The target was the gp53-like domain-containing protein of Megamonas funiformis.

Target sequence: MQQKVPIIISLLLVSKQWGSGDGYDGANPSWYSFPIAFPSACYQVVTNGKGNGYGAKDGNSCGACNWNTKQVQLYSNDGTKPVNYIAIGK

Starting binder sequence: NNLFSKEPMELMQSIMQELAEALASSEDKGGEAIVWLSKSDVKFLMTFVDNAMKMFMKADPKNKDIYKEIGKEYKSVLRKARKIVDAN

This is the structural model for those sequences.
Amino acid sequence: MQQKVPIIISLLLVSKQWGSGDGYDGANPSWYSFPIAFPSACYQVVTNGKGNGYGAKDGNSCGACNWNTKQVQLYSNDGTKPVNYIAIGK
Amino acid sequence: NNLFSKEPMELMQSIMQELAEALASSEDKGGEAIVWLSKSDVKFLMTFVDNAMKMFMKADPKNKDIYKEIGKEYKSVLRKARKIVDAN
């Protein structure tokens, strides 16, 4: 039996956000909102795809190709694929 | 060490949802939320933070010092959480 206890979490944990969405192959891949918008910037997004950050032709089969403080754009270059991401910012 | 497997992603999404709901209700940018965590949740989060910071430093090395500092801040919070769950 594992008891859960209350832990106070501050806004420092909003510096990383997790989520998922479908990556699309095409000119306008879809945008997905972060659970909590970053107050200032999103520095980087990493995904479960090859490569990082881009729908780049250079070996990235799926991933994040663009982002801002509120949303991430998810890309796939071979059909629609689910993409999991972790974003970091402040 | 698969950060993107189903169980880790679901746990982190649940925590982020609790934080988002608490922030919306507080209307305070510096708000704090209460999240209910087990001993195993805290152990997982400490490992997850270490692995995630490594990925970010590899993906974006020009900001590696920022990622190191963010990781230290997370682990400081998680060490306090570990003391609380271990006392229980």

All structures and binding outcomes here are predictions from modeled complexes, and none was measured.

The first design made the mutation E73W in the binder's third helix, where the glutamate lay against the target's L12. The prediction was that E73W would weaken binding, so the starting binder remained the running best. The variant could not be placed reliably on the target. A rigid indole may have been too bulky for a spot that suited a flexible side chain.

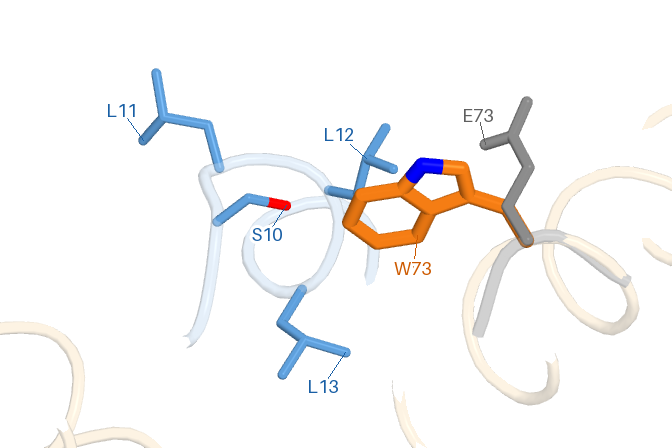
E73W laid onto the earlier design's pose near target S10 to L13, with the old side chain gray, the new one orange and target residues blue. These views use one predicted model apiece and draw its polar contacts as dashes; only those that persist from model to model count as bonds in the text.

D41W replaced an aspartate in the second helix that only grazed the target's K4. This design was predicted to bind far less well than the running best. Its position on the target was uncertain, leaving no contacts to interpret. Losing a negative charge near the lysine, or adding so much bulk, could have been responsible.

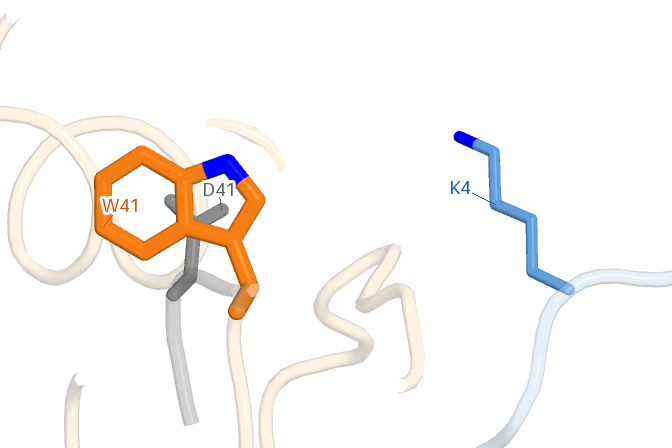
D41W beside target K4.

F56W enlarged a second-helix phenylalanine that rested on the target's Q44, V46, I86, A87 and I88. The change sharply decreased predicted affinity, and no dependable complex emerged. The phenyl ring probably fitted this largely nonpolar patch closely, with little room for a fused ring.

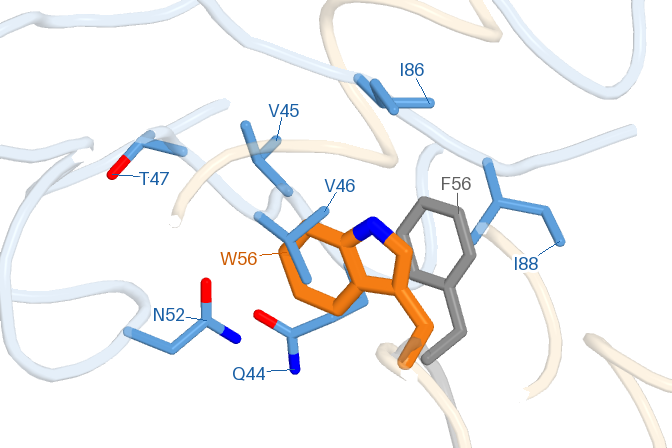
F56W laid onto the earlier design's pose, with target Q44, V46, I86 and I88 among the residues drawn.

L23I altered a first-helix leucine that touched the target's L11. The variant was computed to be about as good a binder as the running best and was not kept. Isoleucine gave up L11 and only brushed the target's V14 and I36, which suggested that the leucine's contact had contributed little.

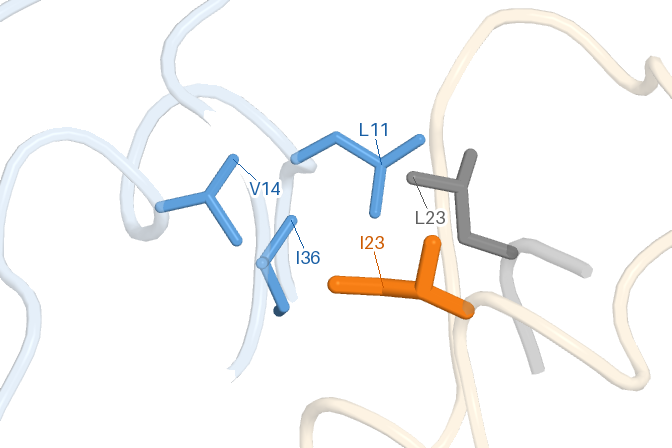
L23I with target L11, V14 and I36.

W36Y fell in the binder's strand, which paired with a target strand through backbone hydrogen bonds. The tryptophan covered the target's K4, V5 and P6. The mutation was judged roughly neutral for predicted binding and was set aside. Tyrosine retained only P6, while the binder's S38 gained packing against target Q2. A smaller aromatic ring was apparently enough.

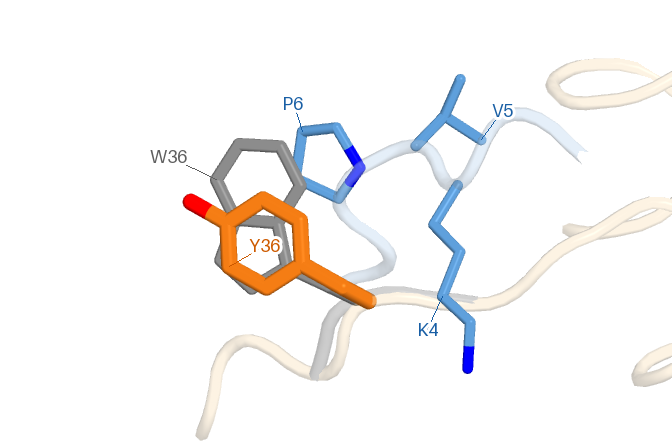
W36Y with target K4, V5 and P6.

E73Y again replaced the glutamate beside the target's L12. The binder's modeled hold became much looser, and its placement was unreliable. With tryptophan and tyrosine both disfavored, the position seemed to reject large rings or to need its charge, despite the hydrophobic neighbor.

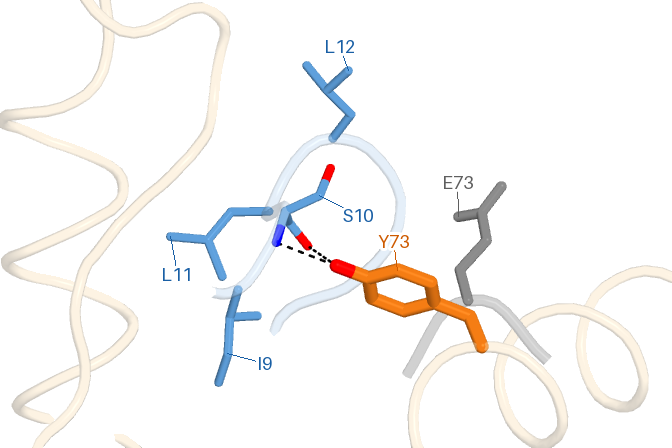
E73Y with target I9 to L12.

L23F/Y74Q changed two helices at once. The binder's L23 touched target L11, while its Y74, in the third helix, packed against target L12, L13 and K16 and hydrogen-bonded to their backbone and to S15. On this prediction the pair would strengthen binding, and it became the running best.

F23 spanned the target's L11 and I36. Q74 kept the backbone bonds to L12 and L13, packed on L13 and hydrogen-bonded to K16. Nearby, the binder's A52 and I70 gained target K16 and K90, respectively, while its M53 lost K16 and I88. Wider hydrophobic coverage and a slimmer hydrogen-bonding side chain were both plausible benefits, but this design could not separate them.

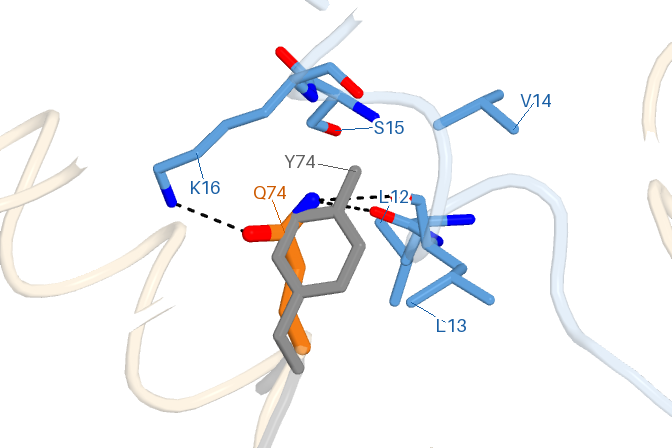
Y74Q with target L12 to K16.

I70A shortened a third-helix isoleucine that lay on the target's I88 and K90. The design fell far short of the running best in predicted binding. Alanine scarcely reached the target's S15, K16 and I88, and new packing between the binder's Q74 and target K16 did not compensate. The isoleucine's bulk was probably needed to cover I88.

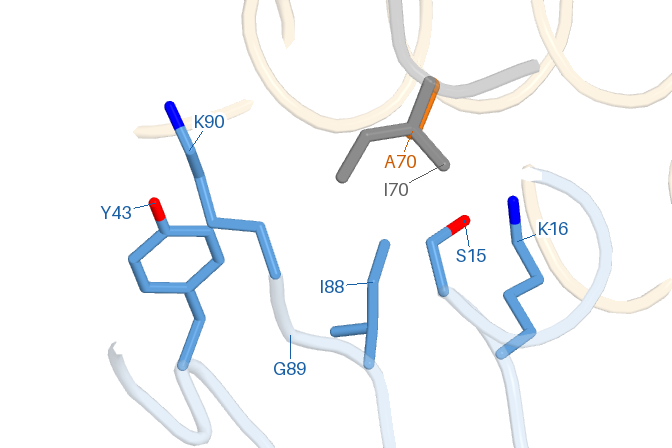
I70A with target S15, K16, Y43 and I88 to K90.

M12L exchanged a first-helix methionine that packed against the target's W18. Computed affinity was essentially unaltered, and methionine stayed. Leucine preserved the packing and added a backbone hydrogen bond to W18, and the binder's L19 also reached that ring. Either medium-sized hydrophobic side chain seemed adequate, and the extra contacts brought no evident gain.

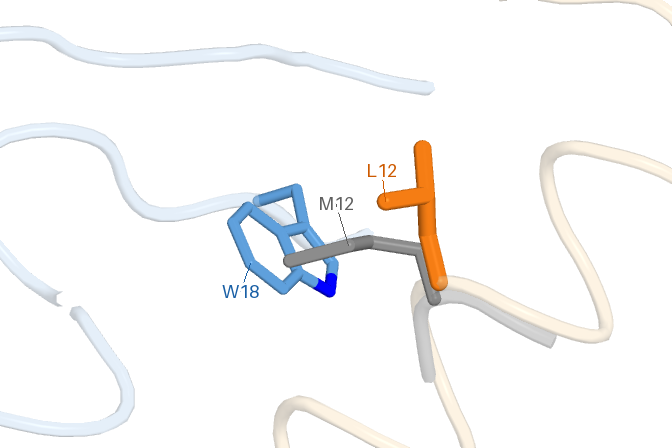
M12L against target W18.

L19I changed another first-helix residue, a leucine in contact with the target's L13 and V14. The variant was predicted to bind about as well as the running best, which stood. Isoleucine made only glancing contact with the target's L13, V14 and I36, while the binder's F48 gained target K16. Close packing at position 19 appeared not to be critical.

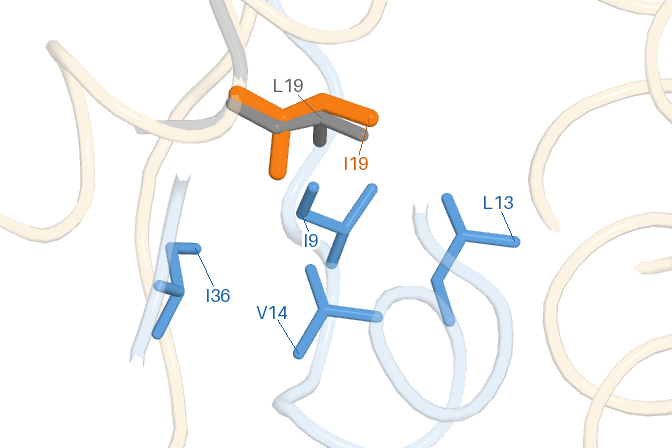
L19I with target I9, L13, V14 and I36.

V49S replaced a second-helix valine at the very edge of contact with the target's K16. The modeled effect on binding was stabilizing, and the mutation joined the running best. Serine hydrogen-bonded to K16, the binder's M53 recovered target K16 and I88, and its S38 bonded to target Q2. A small hydroxyl group probably suited the lysine better than valine's methyl groups had.

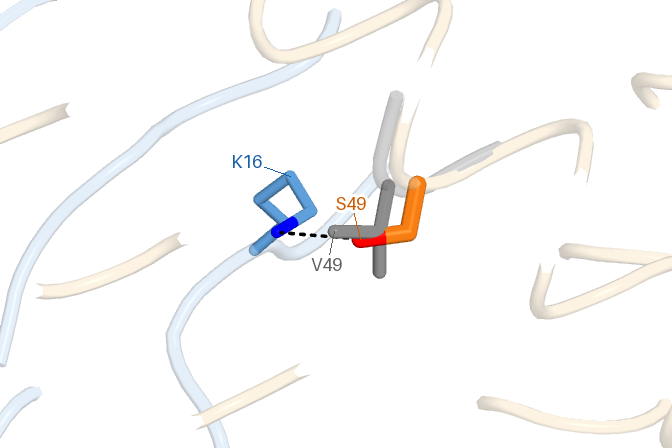
V49S beside target K16.

W36Y was then made in this newer background, where the tryptophan still covered the target's K4, V5 and P6. The predicted hold was neither appreciably tighter nor looser, and tryptophan was retained. This time tyrosine kept all those contacts, although the binder's Q13 and F56 lost target W18 and K16, respectively. The two rings again looked interchangeable.

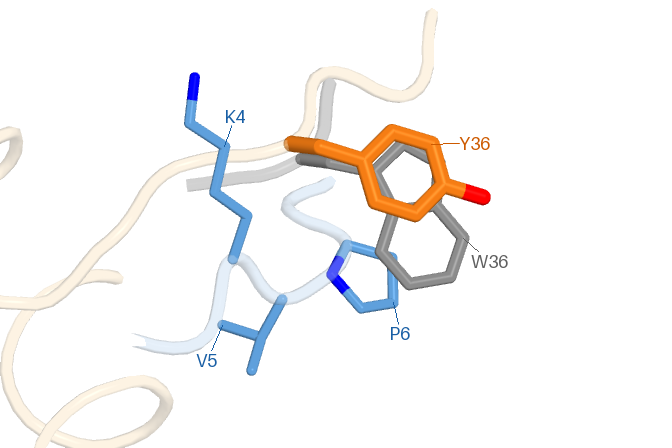
W36Y over target K4, V5 and P6.

I66T altered a third-helix isoleucine resting on the target's Y43. According to the model, I66T would make binding weaker, and it was dropped. Threonine still touched Y43, while the binder's Q74 gained packing on target L13 and its M16 lost target I36. The smaller, more polar side chain may have offered the aromatic ring a poorer surface.

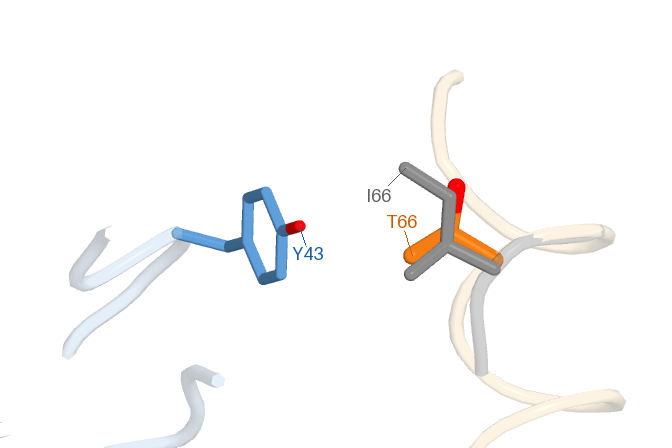
I66T against target Y43.

F48Q put an amide in place of a second-helix phenylalanine that packed on the target's W18 and I86. This design far outperformed the running best in predicted binding and succeeded it. Glutamine itself hardly touched W18. Elsewhere the binder's Q13 gained packing on target G19 and a hydrogen bond to S20, and its S38 reached target K4, while its M16, E32 and V85 lost contacts. Removing the ring may have let the helices settle more favorably around W18, but the contacts did not explain so large a gain.

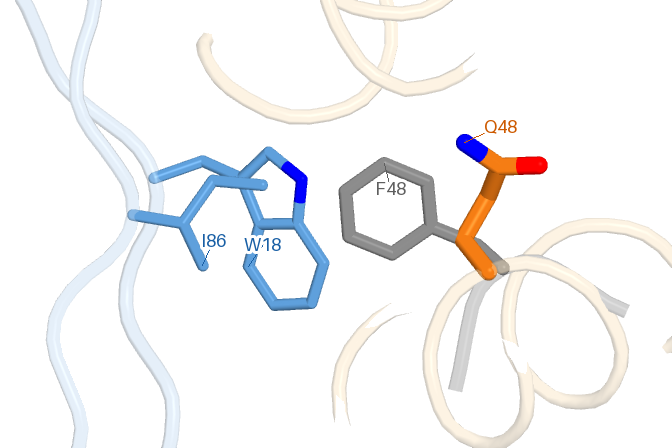
F48Q with target W18 and I86.

W36D/S40F replaced the strand tryptophan over the target's K4, V5 and P6, together with a second-helix serine that had no consistent target contact. The pair greatly decreased computed affinity and was discarded. Aspartate touched only K4, F40 found no steady partner, and losses elsewhere included the salt bridge from the binder's E18 to target K4. Uncovering P6, which both aromatic residues at position 36 had touched, was a plausible cause, but a cost from F40 could not be excluded.

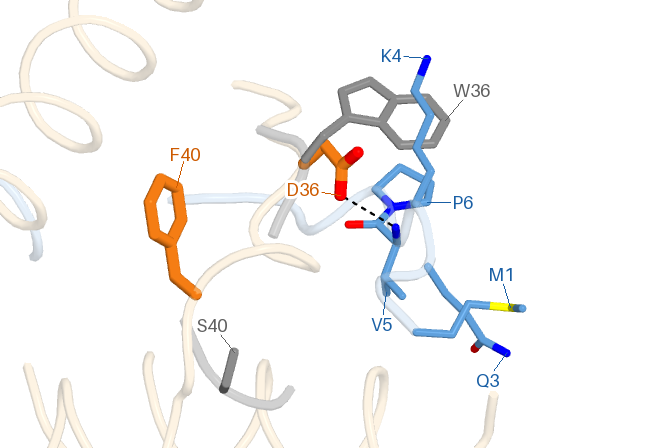
W36D/S40F with target M1 and Q3 to P6.

V35M changed a strand valine that shared a backbone hydrogen bond with the target's I7 and packed on I9. The variant was expected to be about as good a binder as the running best and was not adopted. Methionine preserved both interactions, while the binder's D41 replaced its E18 in the salt bridge to target K4. Because strand pairing uses main-chain atoms, another hydrophobic side chain could presumably serve.

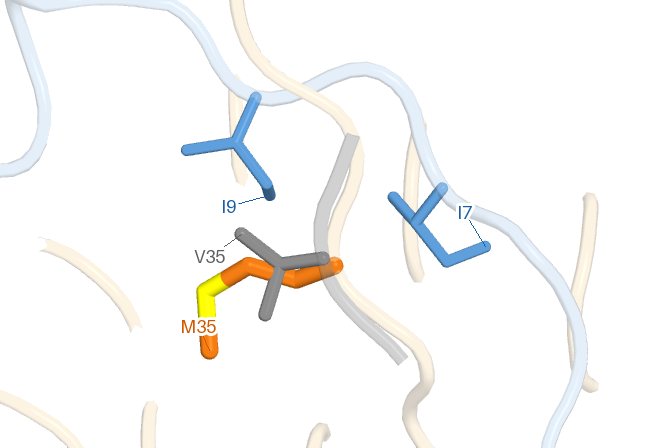
V35M with target I7 and I9.

Q74Y restored the original tyrosine in place of the glutamine that hydrogen-bonded to the target's K16 and to the backbone of L12 and L13. The reversal was predicted to be strongly destabilizing for binding, so glutamine stayed. Tyrosine packed on L13 and K16 but, unlike in the starting binder, formed no hydrogen bonds with the target. Glutamine evidently fitted this background better, which suggested that Y74Q had contributed to the earlier double mutation's gain. The share of L23F remained unknown.

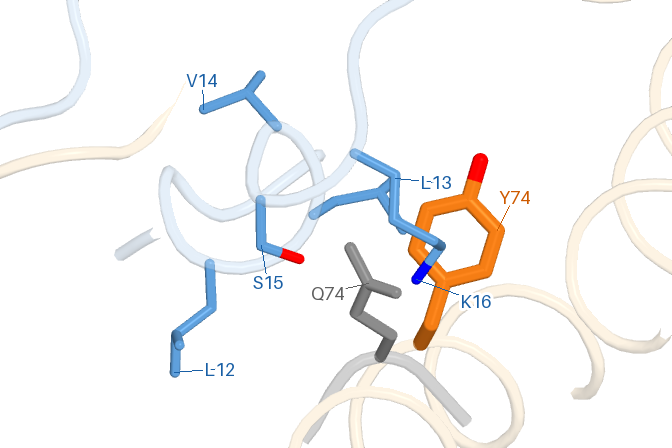
Q74Y with target L12 to K16.

I70P/Q74V changed two third-helix residues, the isoleucine on the target's I88 and the glutamine bonded to its L12, L13 and K16. The modeled hold became far looser, with no trustworthy arrangement of the complex. Proline tends to disrupt helices and valine cannot make side-chain hydrogen bonds, so either mutation could have done the damage.

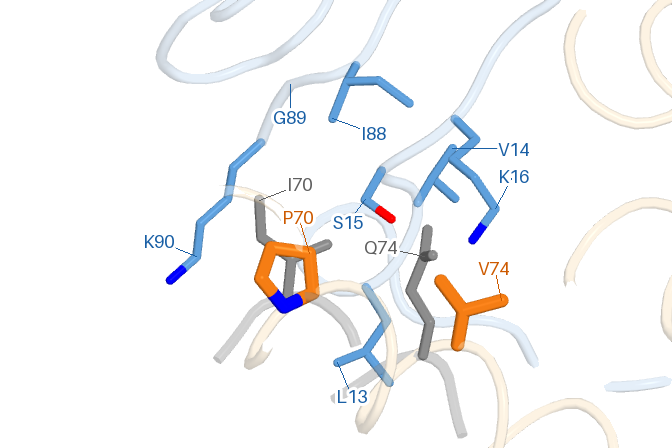
I70P/Q74V with target L13 to K16 and I88 to K90.

F4L altered a phenylalanine in the binder's N-terminal loop that lay across the target's V46, T47, N48, N84, Y85 and I86. On this prediction F4L would weaken binding, and the running best was unchanged. Leucine lost V46 but kept the others and made a backbone hydrogen bond to N84. The binder's M55 also lost target I86, and its E69 lost a salt bridge to target K90. The broad ring probably filled this patch more completely.

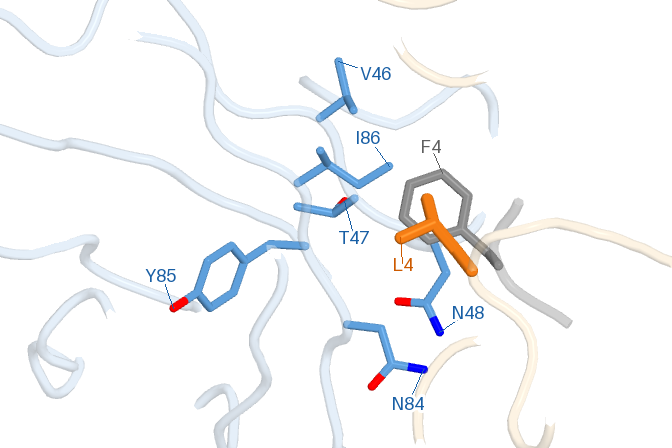
F4L with target V46 to N48 and N84 to I86.

The best design overall carried L23F/F48Q/V49S/Y74Q. It was predicted to bind far better than the starting binder, with a confidently modeled interface.

Final binder sequence: NNLFSKEPMELMQSIMQELAEAFASSEDKGGEAIVWLSKSDVKFLMTQSDNAMKMFMKADPKNKDIYKEIGKEQKSVLRKARKIVDAN

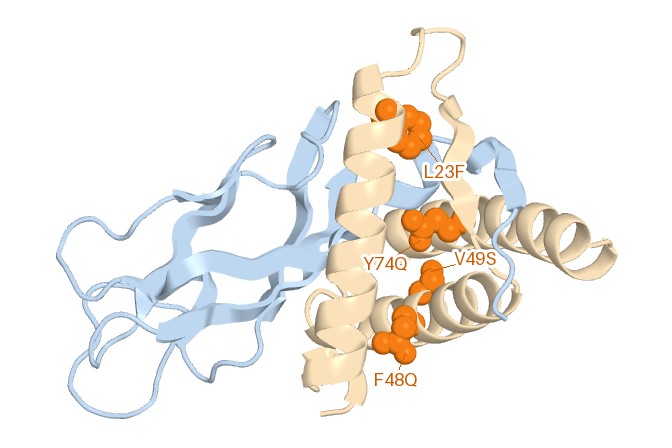
The whole final complex, with the target pale blue, the binder pale orange and the side chains that differ from the start as orange spheres.

The predictions favored a binder that paired its backbone, at positions 31, 33, 35 and 37, with the target's L11, I9, I7 and V5. Along that strand, valine or methionine served at 35, and tryptophan or tyrosine at 36. Hydrophobic side chains covered the target's patch around Y43, V46, I86 and I88, where phenylalanine was preferred at binder positions 4 and 56 and isoleucine at 66 and 70. The first helix was more forgiving, accepting similar hydrophobic residues at 12, 19 and 23.

Around the target's L12 to W18, the predictions favored modest polar side chains on the binder: glutamine at 74 to bond with the exposed backbone and K16, serine at 49 to bond with K16, and glutamine over phenylalanine at 48. They disfavored large aromatic residues at 41 and 73, tyrosine at 74, tryptophan at 56 and smaller side chains at 4, 66 and 70, as well as the combinations W36D/S40F and I70P/Q74V.